Student: A phenylalanine sits in a loop just past a helix in this site on a YrdC-like domain-containing protein from Campylobacterales. How should I read edits to an antibody Fv against it?

The target: MEQVILAQTDTTVGFLSQSPQRLQQIKMRDTAKPFLKVYADFKMLRKDIRIPPIHKRRVRYARKTTFIVKDQAFRYVDEPNHSRLIKKYGWLYSTSANESGKNYDETFCQAFSDLIIEDYRGLSEKSASKIFRLTPSKIKQLR

The starting Fv: VH: QVQLVQSGAEVKKPGASVKVSCKAFGYTSTDYGIHWVRQAPGQGLEWVGWINMNYGYTNYAQKFQGRVTMTRDTSISTAYMELSRLRSDDTAVYYCARFDMKKIKLDIWGQGTMVTVSS VL: DIQMTQSPSSVSASVGDRVTIACRASESVGNSLNWYQQRPGKAPQLLIYAASKLQSGVPSRFSGSGSGTDFTLTINSLQPEDFATYYCQQFYRGRATFGGGTKLEIK

Backbone model:
Amino acid sequence: MEQVILAQTDTTVGFLSQSPQRLQQIKMRDTAKPFLKVYADFKMLRKDIRIPPIHKRRVRYARKTTFIVKDQAFRYVDEPNHSRLIKKYGWLYSTSANESGKNYDETFCQAFSDLIIEDYRGLSEKSASKIFRLTPSKIKQLR
Amino acid sequence: QVQLVQSGAEVKKPGASVKVSCKAFGYTSTDYGIHWVRQAPGQGLEWVGWINMNYGYTNYAQKFQGRVTMTRDTSISTAYMELSRLRSDDTAVYYCARFDMKKIKLDIWGQGTMVTVSS
Amino acid sequence: DIQMTQSPSSVSASVGDRVTIACRASESVGNSLNWYQQRPGKAPQLLIYAASKLQSGVPSRFSGSGSGTDFTLTINSLQPEDFATYYCQQFYRGRATFGGGTKLEIK
């Protein structure tokens, strides 16, 4: 899937795609920072990412939380509206739709998105997620 | 003095390739993109494609897929457009234009490069 | 690709006239629509971006309006230097297309 989707996520308005190249172009940023990979099916998440057993419940039931395992950032999304979108594709890369330190720009987002998912709550910026690094025996909060 | 300076006119035979250059002056080229737009004699503007100068990502008009390649050299702030398997209806002036990706506009244009394809 | 249709293809007008040029997209492009002026033998120059925003250095007699599929460029009080060809251009989903152009000629 090469489409770029603009949608309200569980945290921010985001660009979502299975194509990291499309997201790199849109963000106009250094590629050193990996894109967040979002899942709505926990079995699919576990297939792709080896979550340490002691952390499985934490990951499954967390809200607005990003986890990092072996340098892969990911999130399990249970929020009904956003999870429905993710389930259609299985998983998506996600990045915020705003430029760093700036508000949502409708003209920019429409020009670079293939599909816009309307949200009855309106498209808006919300608080950033928490971030934790997980190892087989430890958890470290990074934000 | 922000400007784009293009390479000189080219005369080619059918079946050949042409590579046009577009050098940026007076600004940081990696903050922008470059679009290529052509205009056949007496005709309107036709979009060929664009390149992100920082990441090198390209997108081409459907008509040119498979015949056009856009590249850049960031060390000399230069974009390139190469069109292969030329035919007579590729005769046109080829423009490069600076793409302000944040405002979605082509605000600075090169002087154009005439490419003539004839037997 | 999204098709852009301009009308009229040409128009004759006198200095001082008000001229309106229309541009229609085959599907919605939001407000991602630009207008360019091209004088004979010269490169195009940007007039309007984001449907209605005036580019720096462009005279205020130029204005743009519209959204979605229907857009208009208006020139109030036409000047001698305005006799040129005008193009609309969309950029949507990472691709652009130009309209066919409108040639503005002196009457």
């Amino acid at each position: 899937m090469e489409q770029v989707i603009l949608a309200q996520t569980d945290t921010t308005v985001g660009f979502l795609s299975q194509s990291p190249q499309r997201l790199q172009q849109i963000k106009m940023r250094d590629t050193a920072k990996p894109f967040l990979k979002v899942y709505a099916d926990f079995k699919m998440l576990r297939k792709d990412i080896r979550i340490p057993p002691i952390h499985k419940r934490r990951v499954r039931y967390a809200r607005k939380t990003t986890f990092i395992v072996k340098d892969q950032a990911f999130r399990y999304v249970d929020e009904p509206n956003h999870s429905r979108l993710i389930k259609k594709y299985g998983w998506l890369y996600s990045t915020s739709a705003n430029e760093s330190g700036k508000n949502y720009d409708e003209t920019f987002c429409q020009a670079f998105s293939d599909l816009i998912i309307e949200d009855y709550r309106g498209l808006s910026e919300k608080s950033a997620s928490k971030i934790f690094r997980l190892t087989p025996s430890k958890i470290k909060q990074l934000r | 003095q922000v400007q784009l300076v293009q390479s000189g006119a080219e005369v080619k035979k059918p079946g050949a390739s042409v590579k046009v250059s577009c050098k940026a002056f007076g600004y940081t080229s990696t903050d922008y993109g470059i679009h290529w737009v052509r205009q056949a004699p007496g005709q309107g503007l036709e979009w060929v494609g664009w390149i992100n100068m920082n990441y090198g990502y390209t997108n081409y008009a459907q008509k040119f897929q498979g015949r056009v390649t856009m590249t850049r050299d960031t060390s000399i702030s230069t974009a390139y457009m190469e069109l292969s398997r030329l035919r007579s209806d590729d005769t046109a002036v080829y423009y490069c234009a600076r793409f302000d990706m944040k405002k979605i506009k082509l605000d600075i244009w090169g002087q154009g490069t005439m490419v003539t394809v004839s037997s | 690709d999204i098709q852009m249709t301009q009308s009229p293809s040409s128009v004759s007008a006198s200095v001082g006239d008000r001229v309106t040029i229309a541009c229609r997209a085959s599907e919605s492009v939001g407000n991602s629509l630009n207008w360019y002026q091209q004088r004979p033998g010269k490169a195009p120059q940007l007039l309007i971006y984001a449907a209605s925003k005036l580019q720096s250095g462009v005279p205020s007699r130029f204005s743009g309006s519209g959204s979605g599929t229907d857009f208009t460029l208006t020139i109030n009080s036409l000047q001698p230097e305005d006799f040129a060809t005008y193009y609309c251009q969309q950029f949507y989903r990472g691709r652009a297309t130009f309209g066919g152009g409108t040639k503005l000629e002196i009457k």

Tutor: Structures and binding effects here are all predictions, and experiments might disagree. Your phenylalanine is target Phe112. Binder residues carry VH or VL and are numbered sequentially along each chain; all others are the target's. Each step is compared with the reference, the best design so far. Initially that is the starting Fv, which has no reliable pose.

Student: Would ordering VL Ser32Phe give me a better binder?

Tutor: No, a worse one is predicted. This puts a large ring in place of a small polar group in CDR-L1, but neither version docks convincingly, so contacts can't explain it.

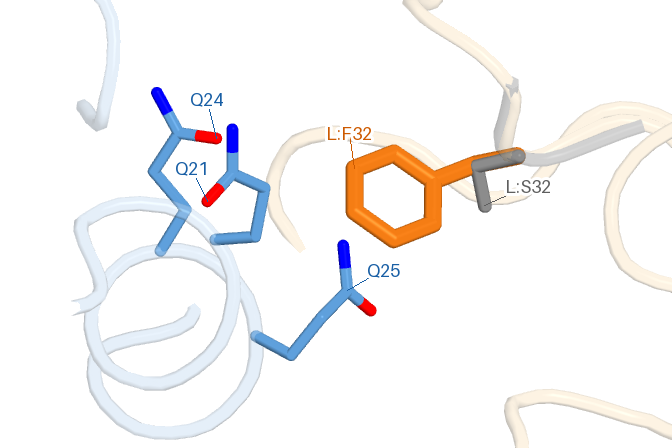
VL Ser32Phe near target Gln21, Gln24 and Gln25, with the old binder overlaid on the new pose, the old side chain gray, the new orange and the target blue. These views use one predicted model apiece and draw its polar contacts as dashes; only those that persist from model to model count as bonds in the text.

Student: Does VH Trp50Ser damage binding?

Tutor: It does; predicted binding suffers. CDR-H2 loses a broad aromatic surface, though without a trustworthy pose, lost packing is only a guess.

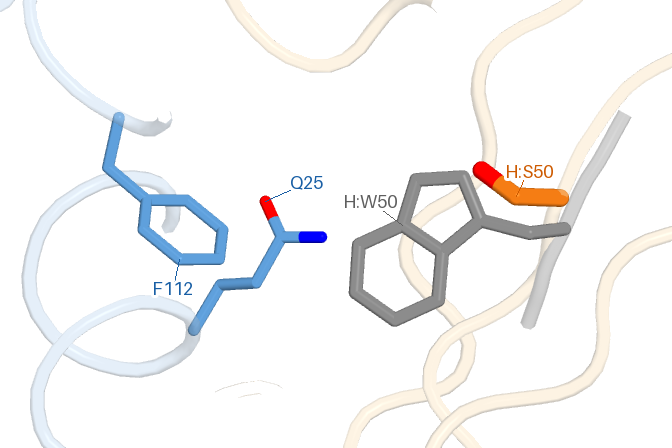
VH Trp50Ser with target Gln25 and Phe112.

Student: Does VH Phe99Tyr strengthen or weaken the complex?

Tutor: It weakens the modelled complex. The CDR-H3 ring gains a hydroxyl, which can be costly to bury, but its placement is uncertain before and after.

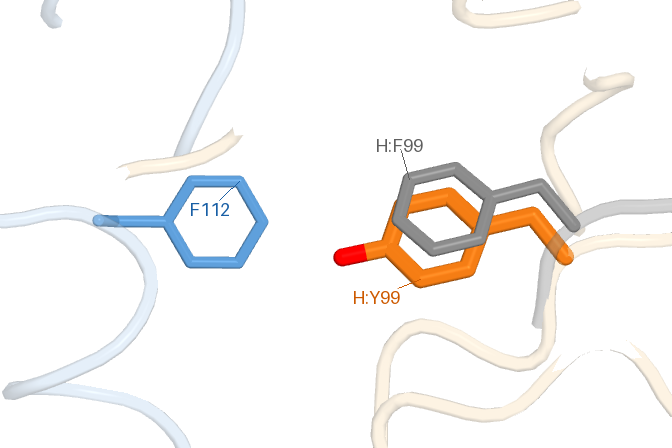
VH Phe99Tyr with target Phe112.

Student: Would you keep VH Lys102Asp or drop it?

Tutor: Either way; predicted binding hardly shifts. Reversing this CDR-H3 charge leaves the pose unresolved, and the starting Fv remains the reference.

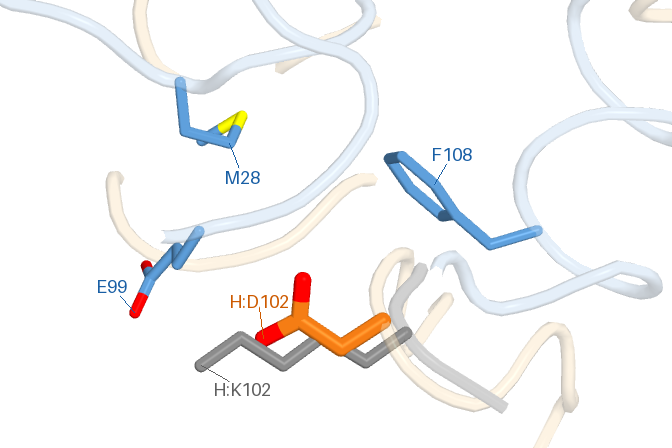
VH Lys102Asp with target Met28, Glu99 and Phe108.

Student: Would ordering VL Gly30Val with VL Tyr92Ile give me a better binder?

Tutor: Yes, a better one is predicted, and both edits enter the reference. A credible pose now emerges: VL Val30 in CDR-L1 rests against target Glu106, Thr107 and Gln110, while VL Ile92 in CDR-L3 meets Gln110. Compact branched side chains may suit this helix, though this step can't divide the credit.

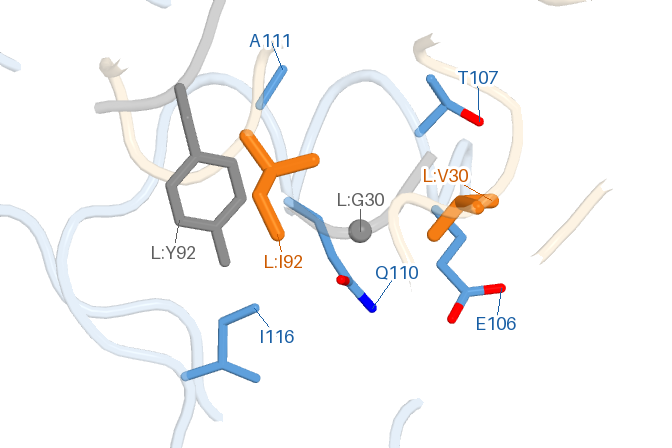
VL Gly30Val and VL Tyr92Ile with target Glu106, Thr107, Gln110 and Ala111.

Student: Assess whether VH Phe99Tyr with VL Ser32Arg damages binding.

Tutor: It does; computed binding suffers. In the reference, VH Phe99 lies against target Phe112 and VL Ser32 grazes Thr107. With the added hydroxyl and the long, charged arginine, the pose becomes uncertain. Either could be responsible, although VH Phe99Tyr also hurts the starting Fv.

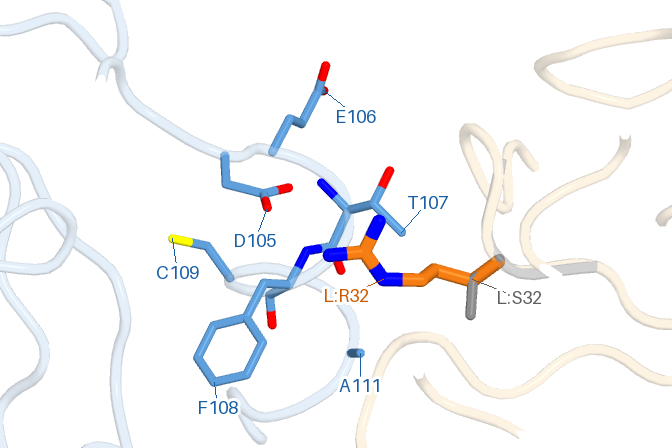
VL Ser32Arg overlaid on the reference pose, near target Glu106, Thr107 and Phe108.

Student: Do VH Tyr55Arg and VH Tyr57Ile together strengthen or weaken the complex?

Tutor: They weaken it greatly in the prediction. These CDR-H2 tyrosines cover another target helix, VH Tyr55 at Gln24 and Gln25, and VH Tyr57 at Arg22 and Gln25. With both rings replaced, the Fv has no dependable placement.

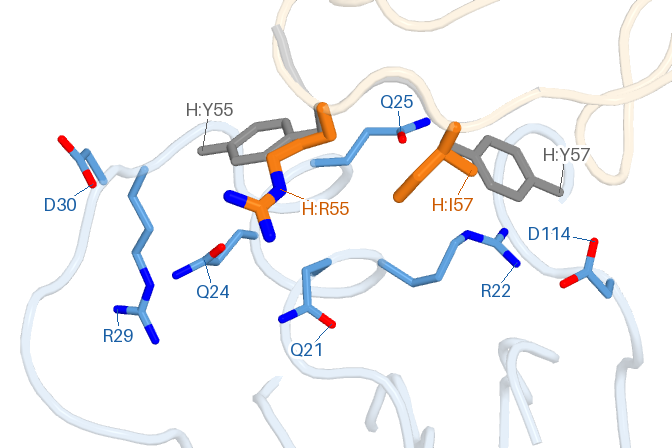
VH Tyr55Arg and VH Tyr57Ile overlaid on the reference pose, near target Arg22, Gln24 and Gln25.

Student: Would you keep or drop VH Tyr55Arg alone?

Tutor: Drop it; predicted binding suffers badly. Replacing the ring beside target Gln24 and Gln25 with arginine is enough to unsettle the pose, perhaps because target Arg29 puts another positive charge nearby. The separate effect of VH Tyr57Ile stays unknown.

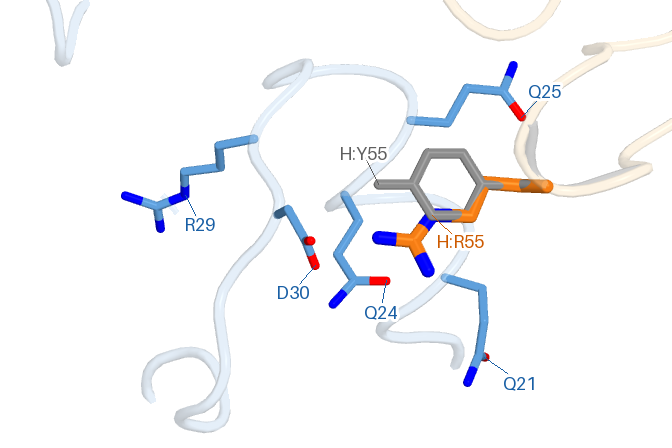
VH Tyr55Arg overlaid on the reference pose, near target Gln24, Gln25 and Arg29.

Student: Would ordering VH Tyr55Gly give me a better binder?

Tutor: Yes, a better one is expected, and it becomes the reference. Glycine gives up the packing on target Gln24 and Gln25 and makes no lasting contact, but VH Asn52 gains a hydrogen bond to the Gln25 backbone. So the ring is dispensable. Glycine may let the loop settle in a way that neither tyrosine nor arginine allows.

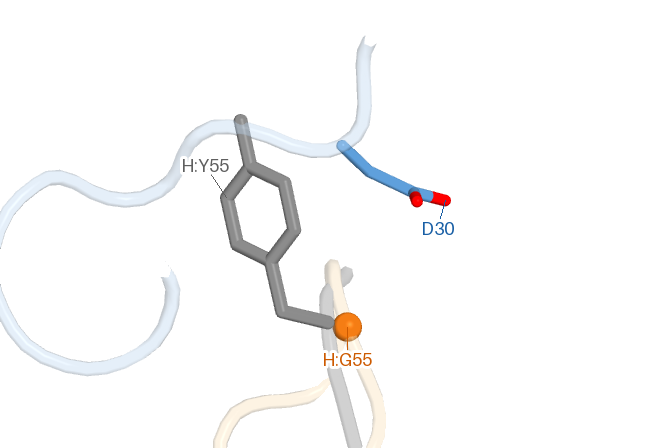
VH Tyr55Gly near target Asp30, with the old binder overlaid on the new pose.

Student: Does VH Phe99Met with VL Ile92Val damage binding?

Tutor: It does; modelled binding suffers. Methionine only brushes target Phe112, where the ring packs well, while valine keeps isoleucine's light contact with Gln110 and Ala111. Lost aromatic packing is a plausible cause, but the edits aren't separated.

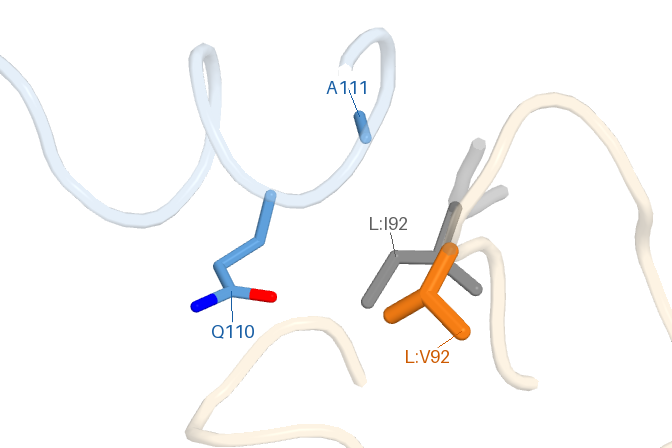
VL Ile92Val with target Gln110 and Ala111.

Student: Does VL Ile92Phe strengthen or weaken the complex?

Tutor: It weakens the predicted complex. The ring presses more fully on target Gln110 than isoleucine does, yet VL Arg93 loses its backbone hydrogen bond with that residue. VL Val30 also loses its packing on Gln110, as does VH Ile104 on Thr107. The extra bulk seems to gain contact at its neighbours' expense.

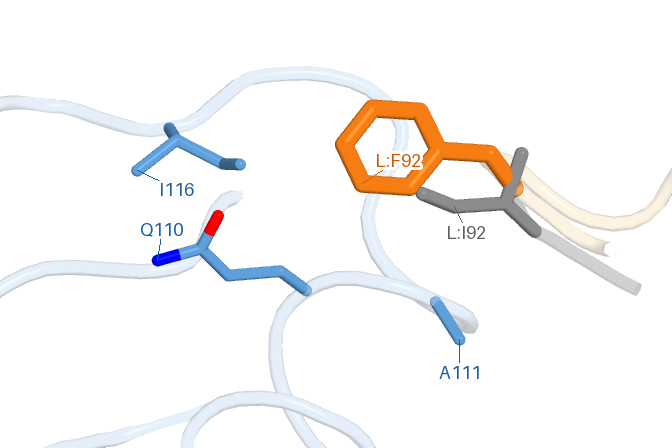
VL Ile92Phe with target Gln110, Ala111 and Ile116.

Student: Would you keep or drop VH Lys102Arg combined with VL Ile92Phe?

Tutor: Drop it; computed binding suffers. VH Lys102 only skims target Phe108, whereas arginine lies against Met28 and Glu99. VL Phe92 packs against Gln110 and Ala111, and VH Asn54 reaches Arg29. However, VH Asn52 loses its packing on Gln25, VL Val30 leaves Glu106, and the backbone bond between VL Arg93 and Gln110 disappears again. The new contacts apparently don't cover those losses.

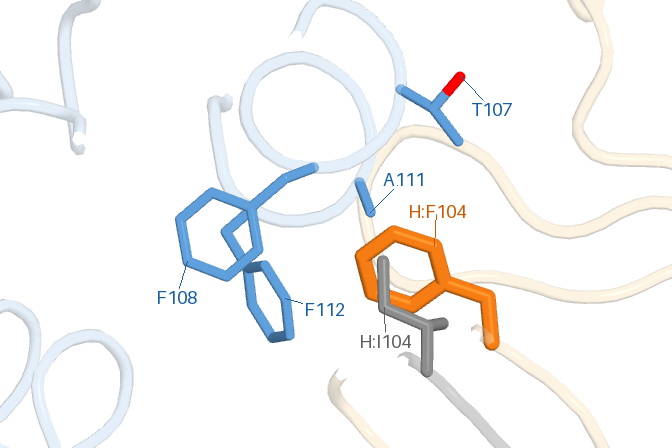
VH Ile104Phe with target Thr107, Phe108, Ala111 and Phe112.

Student: Would ordering VH Ile104Phe give me a better binder?

Tutor: No, a far worse one is predicted; this step and the next belong before the VH Lys102Arg combination, against the same reference. VH Ile104 in CDR-H3 nestles among target Thr107, Phe108, Ala111 and Phe112. With phenylalanine there is no credible pose, suggesting that this snug hydrophobic space can't take a rigid ring.

Student: Assess whether VH Tyr32Phe with VL Phe91Leu damages binding.

Tutor: It does; predicted binding suffers severely. VH Tyr32 in CDR-H1 just reaches target Met28, while VL Phe91 in CDR-L3 sits against Ala111 and Phe112. Removing the former's hydroxyl and the latter's ring leaves the pose unresolved. The ring has the closer contacts, but neither edit is tested alone.

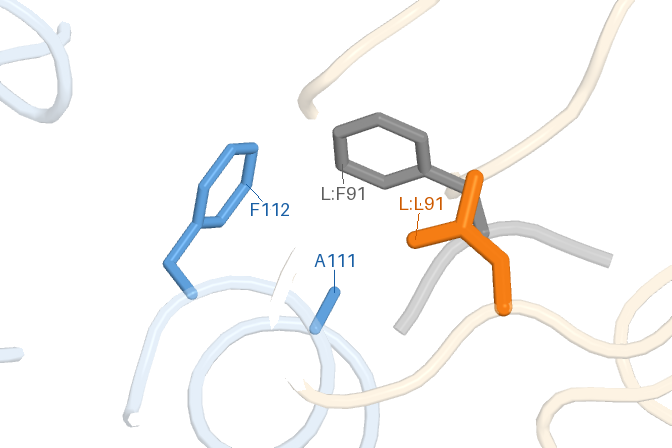
VL Phe91Leu with target Ala111 and Phe112.

Student: Returning to VH Lys102Arg with VL Ile92Phe, does the arginine itself strengthen or weaken the complex?

Tutor: That stays open, since VL Ile92Phe weakens predicted binding with or without it.

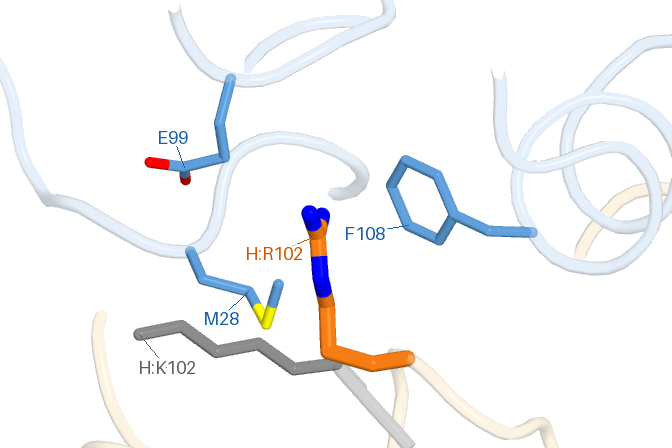
VH Lys102Arg with target Met28, Glu99 and Phe108.

Student: Does VL Ile92Tyr strengthen or weaken the complex?

Tutor: It weakens the modelled complex. Restoring the starting tyrosine turns a light touch on target Gln110 into packing. VL Arg93 gains a hydrogen bond to the Asp114 backbone but loses its backbone bond with Gln110. Both aromatic replacements cost that bond, which may be why isoleucine fares better.

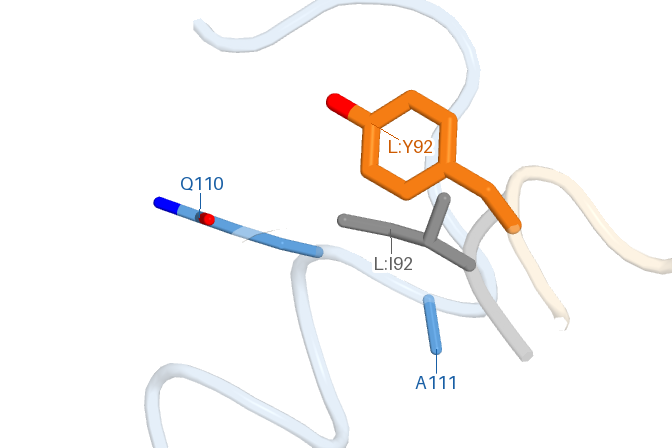
VL Ile92Tyr with target Gln110 and Ala111.

Student: Would you keep VH Met101Gln or drop it?

Tutor: Either way; expected binding is about the same. Glutamine preserves this CDR-H3 position's packing on target Met28 and Phe112 and adds hydrogen bonds to the Gln25 and Ile26 backbone. These may only repay the cost of taking an amide out of water. The reference keeps methionine.

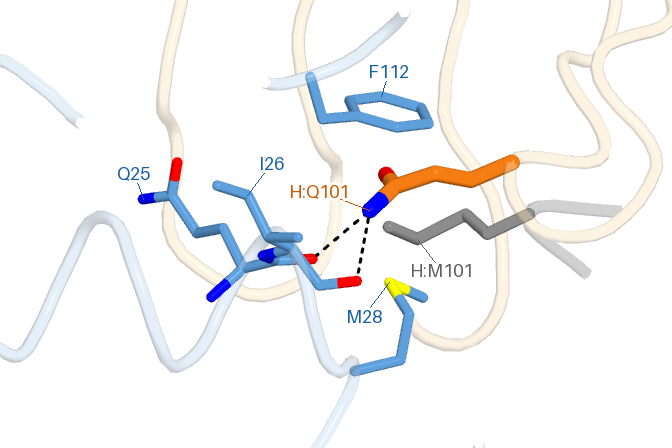
VH Met101Gln with target Gln25, Ile26, Met28 and Phe112.

Student: Would ordering VL Gly94Trp give me a better binder?

Tutor: Yes, a far better one is predicted, and it becomes the reference. Glycine in CDR-L3 offers only a backbone hydrogen bond with target Ala111. Tryptophan keeps it and spreads across Arg22, Gln25, Ile26 and Phe112, while VH Asn52 gains a further hydrogen bond to Gln25. The indole probably fills vacant space between that helix and the Phe112 loop.

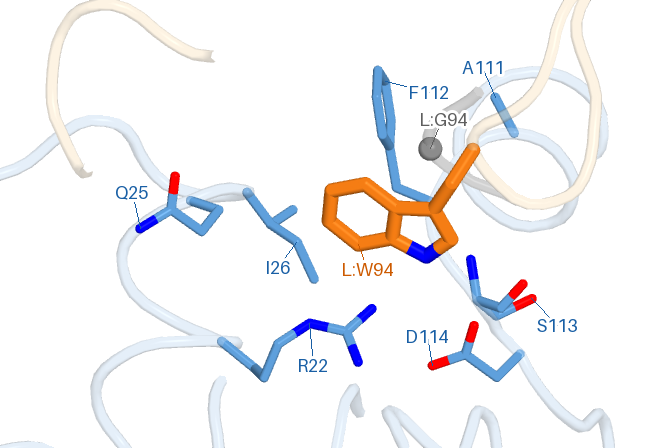
VL Gly94Trp with target Arg22, Gln25, Ile26, Ala111 and Phe112.

Student: Which design is best overall?

Tutor: The one carrying VH Tyr55Gly, VL Gly30Val, VL Tyr92Ile and VL Gly94Trp. It is predicted to bind far better than the start, with moderate confidence in its interface.

Its sequence: VH: QVQLVQSGAEVKKPGASVKVSCKAFGYTSTDYGIHWVRQAPGQGLEWVGWINMNGGYTNYAQKFQGRVTMTRDTSISTAYMELSRLRSDDTAVYYCARFDMKKIKLDIWGQGTMVTVSS VL: DIQMTQSPSSVSASVGDRVTIACRASESVVNSLNWYQQRPGKAPQLLIYAASKLQSGVPSRFSGSGSGTDFTLTINSLQPEDFATYYCQQFIRWRATFGGGTKLEIK

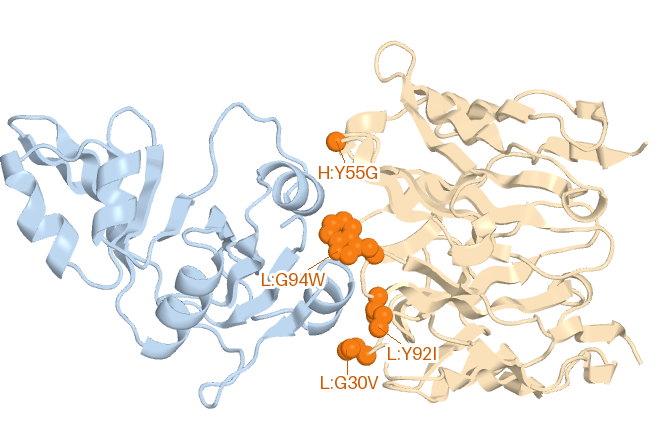
The whole final complex, with the target pale blue, the binder pale orange and side chains that differ from the start as orange spheres.

Student: What does this target want from a binder?

Tutor: The predictions favor a hydrophobic enclosure around target Phe112: aromatic rings at VH Trp50, VH Phe99, VL Phe91 and VL Trp94, a branched side chain at VH Ile104, and methionine or glutamine at VH position 101. Near target Gln110, they favor compact VL Val30 and VL Ile92, with the backbone bonds of VL Arg93 intact. Near target Gln25, they favor packing from VH Tyr57, hydrogen bonds from VH Asn52 and glycine at VH position 55.

They argue against arginine at VH 55, serine at VH 50, tyrosine at VH 99, phenylalanine at VH 104 or VL 32, and aromatic rings at VL 92. Extra bulk appears to help where it adds packing while preserving the neighbouring backbone hydrogen bonds.